The target is a resolvase/invertase-type recombinase catalytic domain-containing protein.

Its sequence is: MSEFNRLQTRPTPGPPAPMDAVYARTAADDAAGTACRDQVREVLGLVEDAGKAAVYADARRSGLDADRPALRCLLADLRRGRIRRVVVRDVARLARSETVLEIILREVRAAGVELLTVEGAERHA

The starting minibinder is: SERARKRREYQAAIHRAVKAYLRTKDARRTMRELRRLAEEIAEELGDEELVGNVLLIMDLIEFIEEEEERQ

Predicted complex (target, then binder):
Amino acid sequence: MSEFNRLQTRPTPGPPAPMDAVYARTAADDAAGTACRDQVREVLGLVEDAGKAAVYADARRSGLDADRPALRCLLADLRRGRIRRVVVRDVARLARSETVLEIILREVRAAGVELLTVEGAERHA
Amino acid sequence: SERARKRREYQAAIHRAVKAYLRTKDARRTMRELRRLAEEIAEELGDEELVGNVLLIMDLIEFIEEEEERQ
Repeated sequence: MSEFNRLQTRPTPGPPAPMDAVYARTAADDAAGTACRDQVREVLGLVEDAGKAAVYADARRSGLDADRPALRCLLADLRRGRIRRVVVRDVARLARSETVLEIILREVRAAGVELLTVEGAERHA
Repeated sequence: SERARKRREYQAAIHRAVKAYLRTKDARRTMRELRRLAEEIAEELGDEELVGNVLLIMDLIEFIEEEEERQ
């Protein structure tokens, strides 16, 4: 039965998203961005194909800092259908505020994009 | 304390404004309300962290609206 199901032309729903996205952010005290780079390496360990992952990093940006250009690029790419999954160390990387986090997660969900965390934290902040 | 209670009330008001925005997409009304809240929080509490949070929300909403216009 399963062999025939796999051979039939009935595709699984949902087209593949083009890329996994890794998002990293470290606070203002991350001199030279070293901790941010280490965070990226850690998160890439969850990505199925690290060589094809898109990396978005906001080094030395507080979770309360409005100037977060990599986050903006990620959200734009989400809206353009270029991302299938967002992977972060924990949801606090996206935002320290529950209200800000709700906005971001709404955008992720609306794009049909999955969110994964390294530390097992859900979207709770 | 009175201060802690007022802080919780402002946090709830910020949350309500954002939820209304997500439901109605009325950016002008939401930005007006958030600006008012930031001013009141600064004046009554002097809570720089909470004010910063409101400003971040306003900036994120503005970014979202700009992206909607580009699509």

Nothing here is measured experimentally: every structure and every effect on binding is a computational prediction.

We begin with lysine in place of His15, on the binder's first helix, and the design ranks about the same. Neither version can be placed on the target with confidence, so we have no contacts to compare. The starting design remains the parent, the best design so far, on which the next replacement is made.

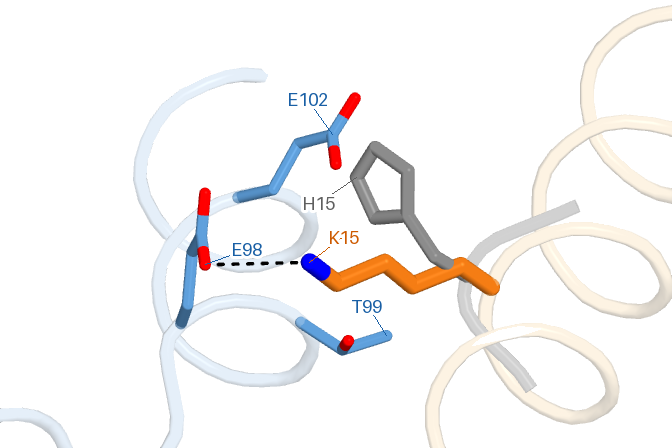
Lysine (orange) in place of the binder's His15 (gray), with target residues Glu98, Thr99 and Glu102 in blue. In every panel, a dashed line is a polar contact in that particular model; the description keeps to bonds found in a majority of the models.

Round two puts glutamate in place of Leu56, on the third helix, and this ranks better. The binder now has a credible docked position, in which Glu56 rests against the target's Ala66 and forms a salt bridge with its Arg68, both in a loop. A charge pair that leucine cannot offer plausibly helps locate the helix. This becomes the parent.

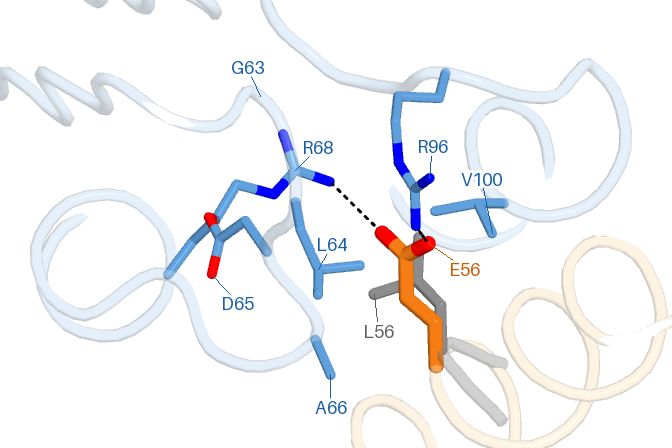
Glutamate in place of Leu56, with target residues including Ala66, Arg68 and Val100.

One turn along that helix, isoleucine in place of Leu60 is expected to give a weaker binder. Leucine lies against the target's Ile103 and Ile104, and with isoleucine the docking becomes uncertain again. The two are equally large, but isoleucine branches closer to the backbone, so shape seems to matter here.

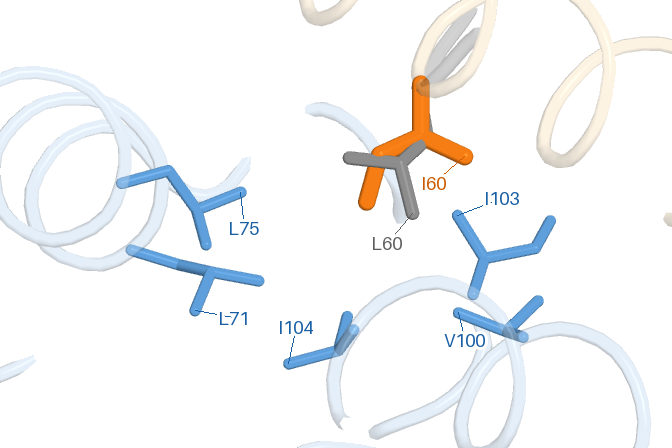
Isoleucine in place of Leu60, with target residues including Ile103 and Ile104.

Next comes aspartate in place of Glu56, which ranks worse. The charge is unchanged, yet the shorter side chain loses the target's Arg68 and Ala66 and sits near its negatively charged Asp65. Contacts shift elsewhere too, with the binder's Phe63 leaving the target's Leu75. Glutamate's extra reach probably delivers the charge to a suitable partner, and it stays.

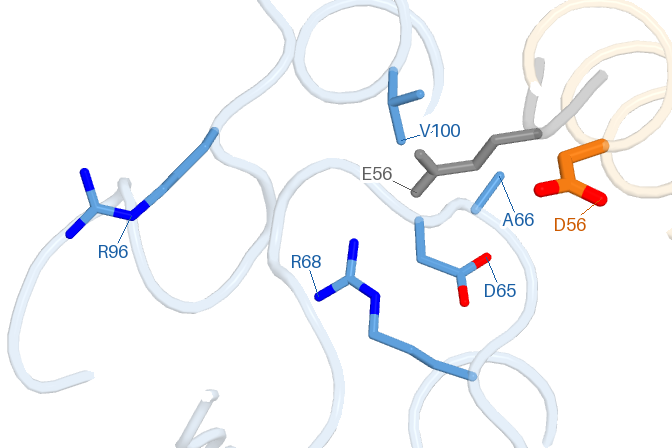
Aspartate in place of Glu56, with target residues including Asp65, Ala66 and Arg68.

With histidine in place of Ile64, also on the third helix, the design ranks far worse. Isoleucine leans on the target's Glu107, whereas the variant has no reliable placement. A polar ring may be a poor substitute for that compact hydrocarbon, though we have no new contacts to confirm it.

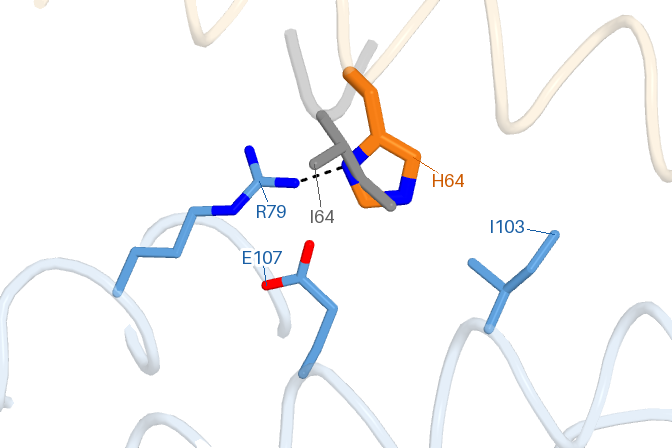
Histidine in place of Ile64, with the target's Arg79, Ile103 and Glu107.

Back on the first helix, alanine in place of Leu22 is expected to make a much weaker binder. Leucine reaches the target's Glu102, Ile103 and Arg106, and once it is trimmed to a methyl group, the complex is no longer well defined. That suggests this position needs enough bulk to reach the target helix.

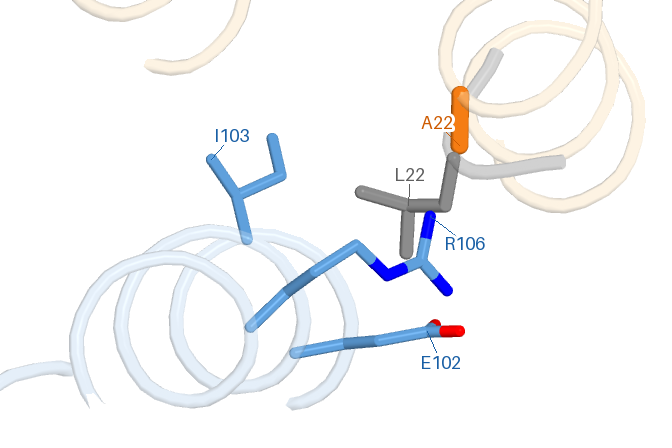
Alanine in place of Leu22, with the target's Glu102, Ile103 and Arg106.

Round seven tries isoleucine in place of Glu67, late in the third helix, and the ranking hardly moves. A salt bridge with the target's Arg80 gives way to packing against its Arg79. Arginine offers both a charged tip and a hydrocarbon stem, so the two contacts may be worth about the same. The parent keeps glutamate.

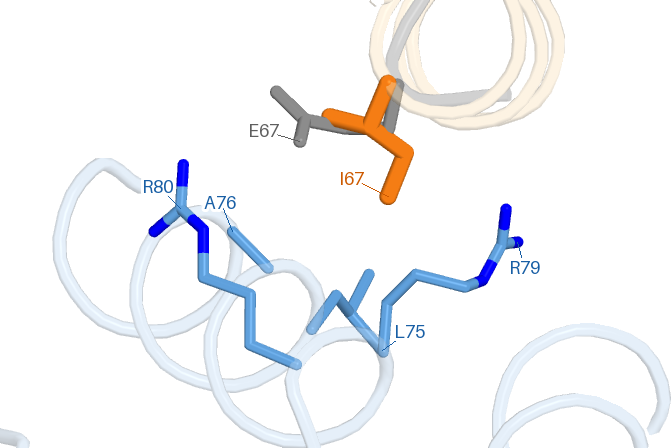
Isoleucine in place of Glu67, with target residues including Arg79 and Arg80.

Tyrosine in place of Val18, on the first helix, ranks far worse. Valine fits against the target's Thr99 and Ile103, while the tyrosine variant cannot be docked convincingly. The likely trouble is a large ring in a space suited to a small side chain.

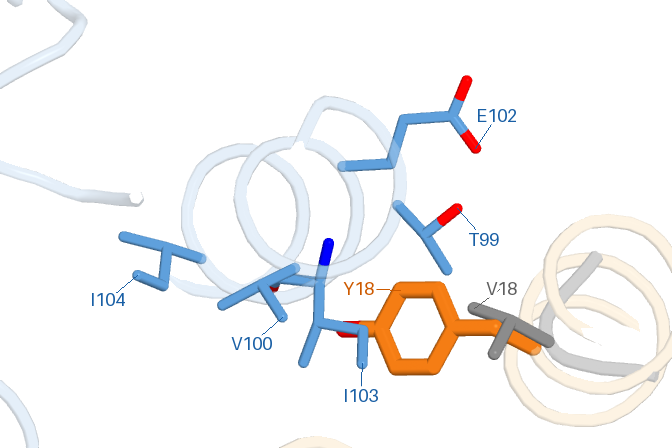
Tyrosine in place of Val18, laid onto the parent's pose, with target residues including Thr99 and Ile103.

Now take tryptophan in place of Asp59, on the third helix. We expect a stronger binder. Aspartate only grazes the target's Ala66 and Arg72, but tryptophan lies against its Arg68, Leu71 and Arg72, and a broad aromatic ring is well suited to covering leucine and arginine stems. Other contacts rearrange: the target's Ile103 gains the binder's Ile57 and loses its Leu22 and Ile61, while the binder's Phe63 picks up the target's Ala76. The binder's Lys19 also comes near a like charge, the target's Arg106. We carry Trp59 forward alongside Glu56.

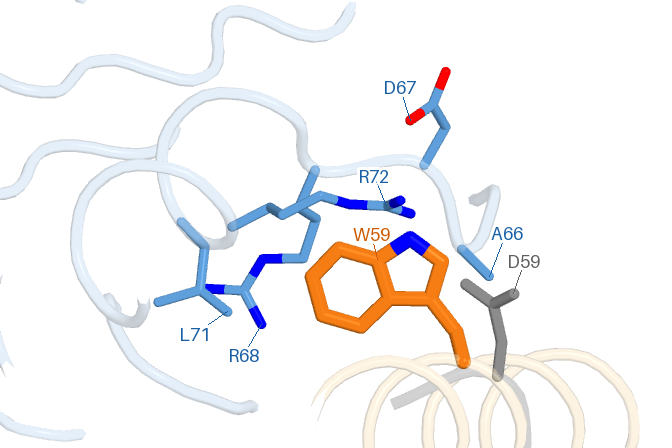
Tryptophan in place of Asp59, with target residues including Arg68, Leu71 and Arg72.

On this new parent, isoleucine in place of Leu60 comes up again, and it ranks far worse. This time both side chains touch the target's Ile103 and Ile104, and the binder's Lys19 even adds packing against the target's Glu102. The contacts don't explain the drop, but both backgrounds favor leucine.

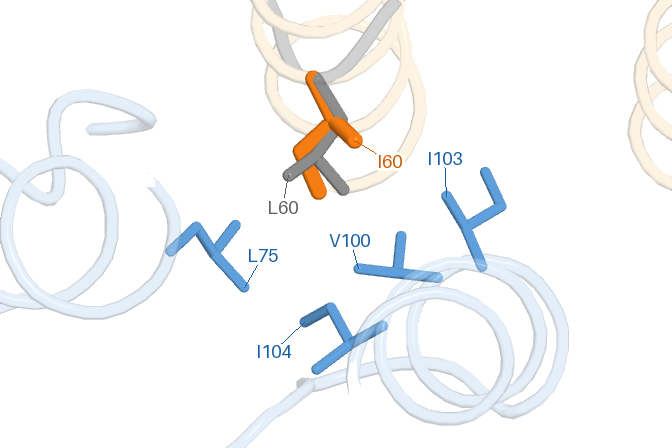
Isoleucine in place of Leu60, with the target's Leu75, Val100, Ile103 and Ile104.

Round eleven, valine in place of Glu56, is expected to yield a weaker binder. Valine keeps the contact that glutamate now makes with the target's Val100 and adds its Leu64, but gives up the salt bridge to its Arg68. Taken with the aspartate result, this suggests that neither nonpolar packing nor negative charge alone makes up for that bridge.

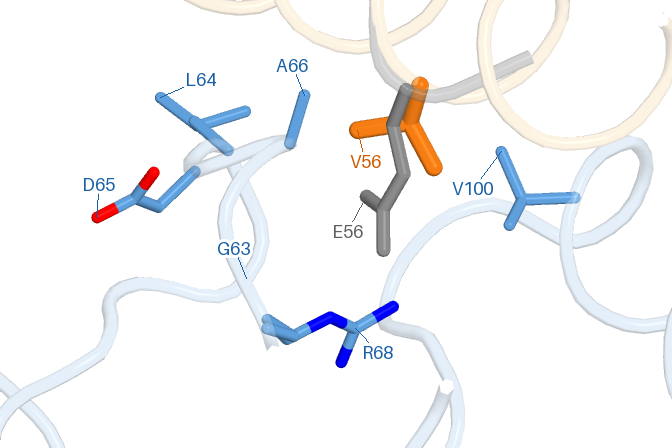
Valine in place of Glu56, with target residues including Leu64, Arg68 and Val100.

What about methionine in place of Leu60? It ranks far worse. Where leucine nestles against the target's Ile103 and Ile104, methionine leaves us without a trustworthy arrangement of the complex. All three side chains seen here are hydrophobic, so the preference is probably for leucine's particular shape.

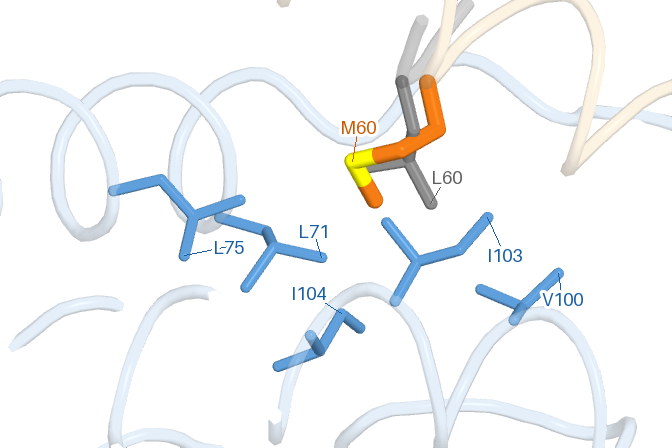
Methionine in place of Leu60, with target residues including Leu75, Ile103 and Ile104.

The design also ranks worse with isoleucine in place of Leu55, on the third helix. Leucine just brushes the target's Ala66, and isoleucine makes fuller contact with it, so the contacts don't account for the result. One possibility is that isoleucine is less comfortable in a helix.

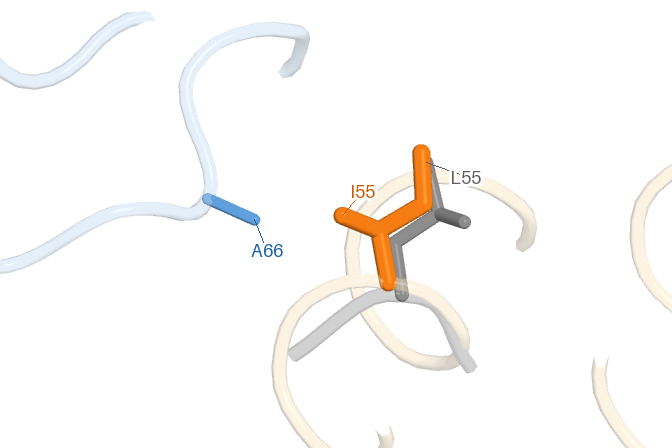
Isoleucine in place of Leu55, with the target's Ala66.

From lysine in place of Trp59, we expect a weaker binder. The ring's contacts with the target's Arg68, Leu71 and Arg72 disappear, and lysine finds no lasting partner. Among other shifts, the binder's Leu60 loses the target's Ile104. A flexible, positive side chain seems a poor match for a patch flanked by arginines, and tryptophan stays.

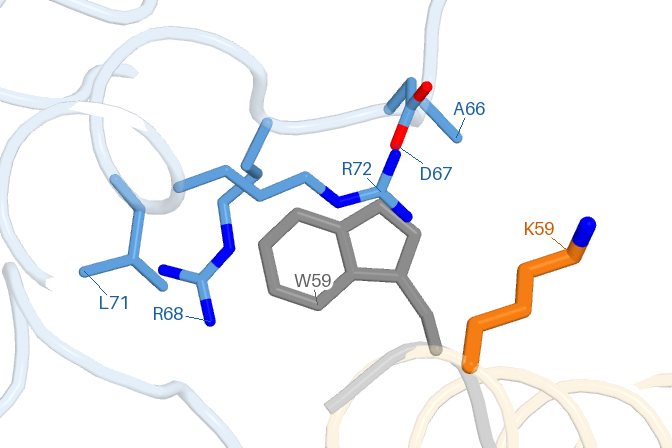
Lysine in place of Trp59, with target residues including Arg68, Leu71 and Arg72.

Returning to the first helix, phenylalanine in place of Leu22 ranks far better. In this parent, leucine touches only Arg106 of the target, whereas phenylalanine spans both that residue and Ile103. The larger ring plausibly fills a gap, which fits the earlier loss with alanine. Meanwhile the binder's Lys19 loses a salt bridge with the target's Glu102 but also escapes the like charge of Arg106. Phe22 joins the parent.

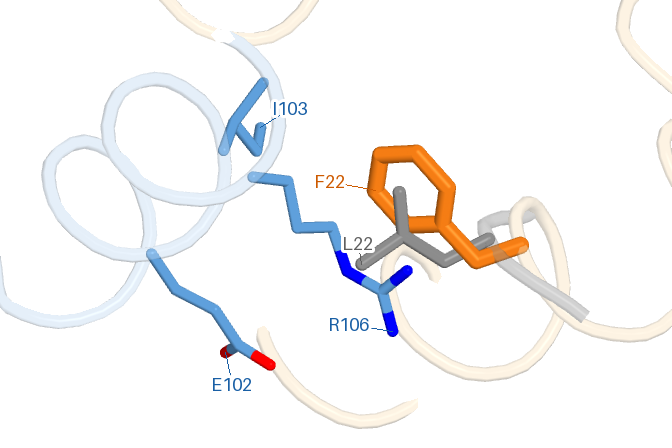
Phenylalanine in place of Leu22, with the target's Glu102, Ile103 and Arg106.

Round sixteen puts leucine in place of Phe63, on the third helix, and it ranks worse. Phenylalanine covers the target's Arg72, Leu75, Ala76 and Arg79, of which leucine retains only Arg72. A gained contact between the binder's Ile64 and the target's Glu107 apparently cannot make up for the ring's breadth.

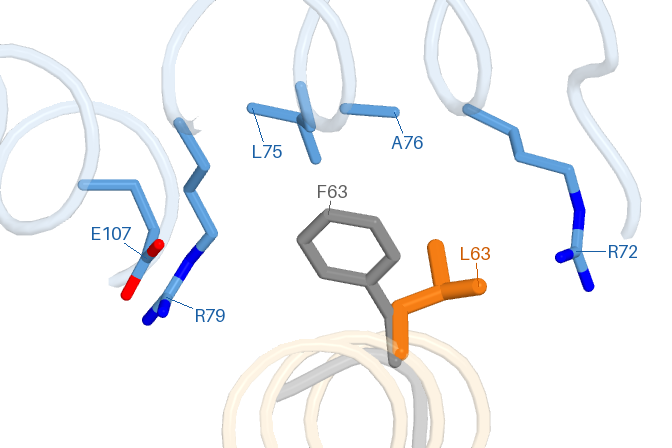
Leucine in place of Phe63, with target residues including Arg72, Leu75, Ala76 and Arg79.

So the best design overall carries glutamate in place of Leu56, tryptophan in place of Asp59 and phenylalanine in place of Leu22. It ranks far better than the start, and its interface is predicted with confidence.

Its sequence is: SERARKRREYQAAIHRAVKAYFRTKDARRTMRELRRLAEEIAEELGDEELVGNVLEIMWLIEFIEEEEERQ

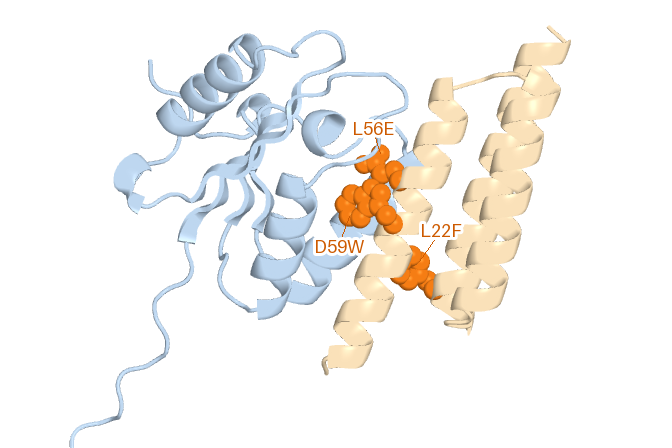
The whole final complex, with the target pale blue, the binder pale orange and the side chains that differ from the start as orange spheres.

What, then, does this target want? The predictions favor closely fitted hydrophobic side chains around its Ile103. On the binder, that means a small valine at 18, a larger phenylalanine at 22 and specifically leucine at 60, supported by isoleucines at 57 and 64. Along the target helix from Leu71 to Arg80, they favor broad aromatic rings: the binder's Phe63 and its Trp59, which also hydrogen-bonds to the backbone of the target's Ala66 in the final model. At binder position 56, they favor glutamate, long enough to pair with the target's Arg68. The binder's Glu66, Glu67 and Glu68 pair with further target arginines, although only Glu67 is varied, and its bridge appears exchangeable for packing.

The predictions argue against crowding binder position 18, shrinking 22 or 63, shortening or neutralizing the acid at 56, and putting lysine at 59 or histidine at 64. They also argue against replacements that look harmless: isoleucine at 55, and isoleucine or methionine at 60.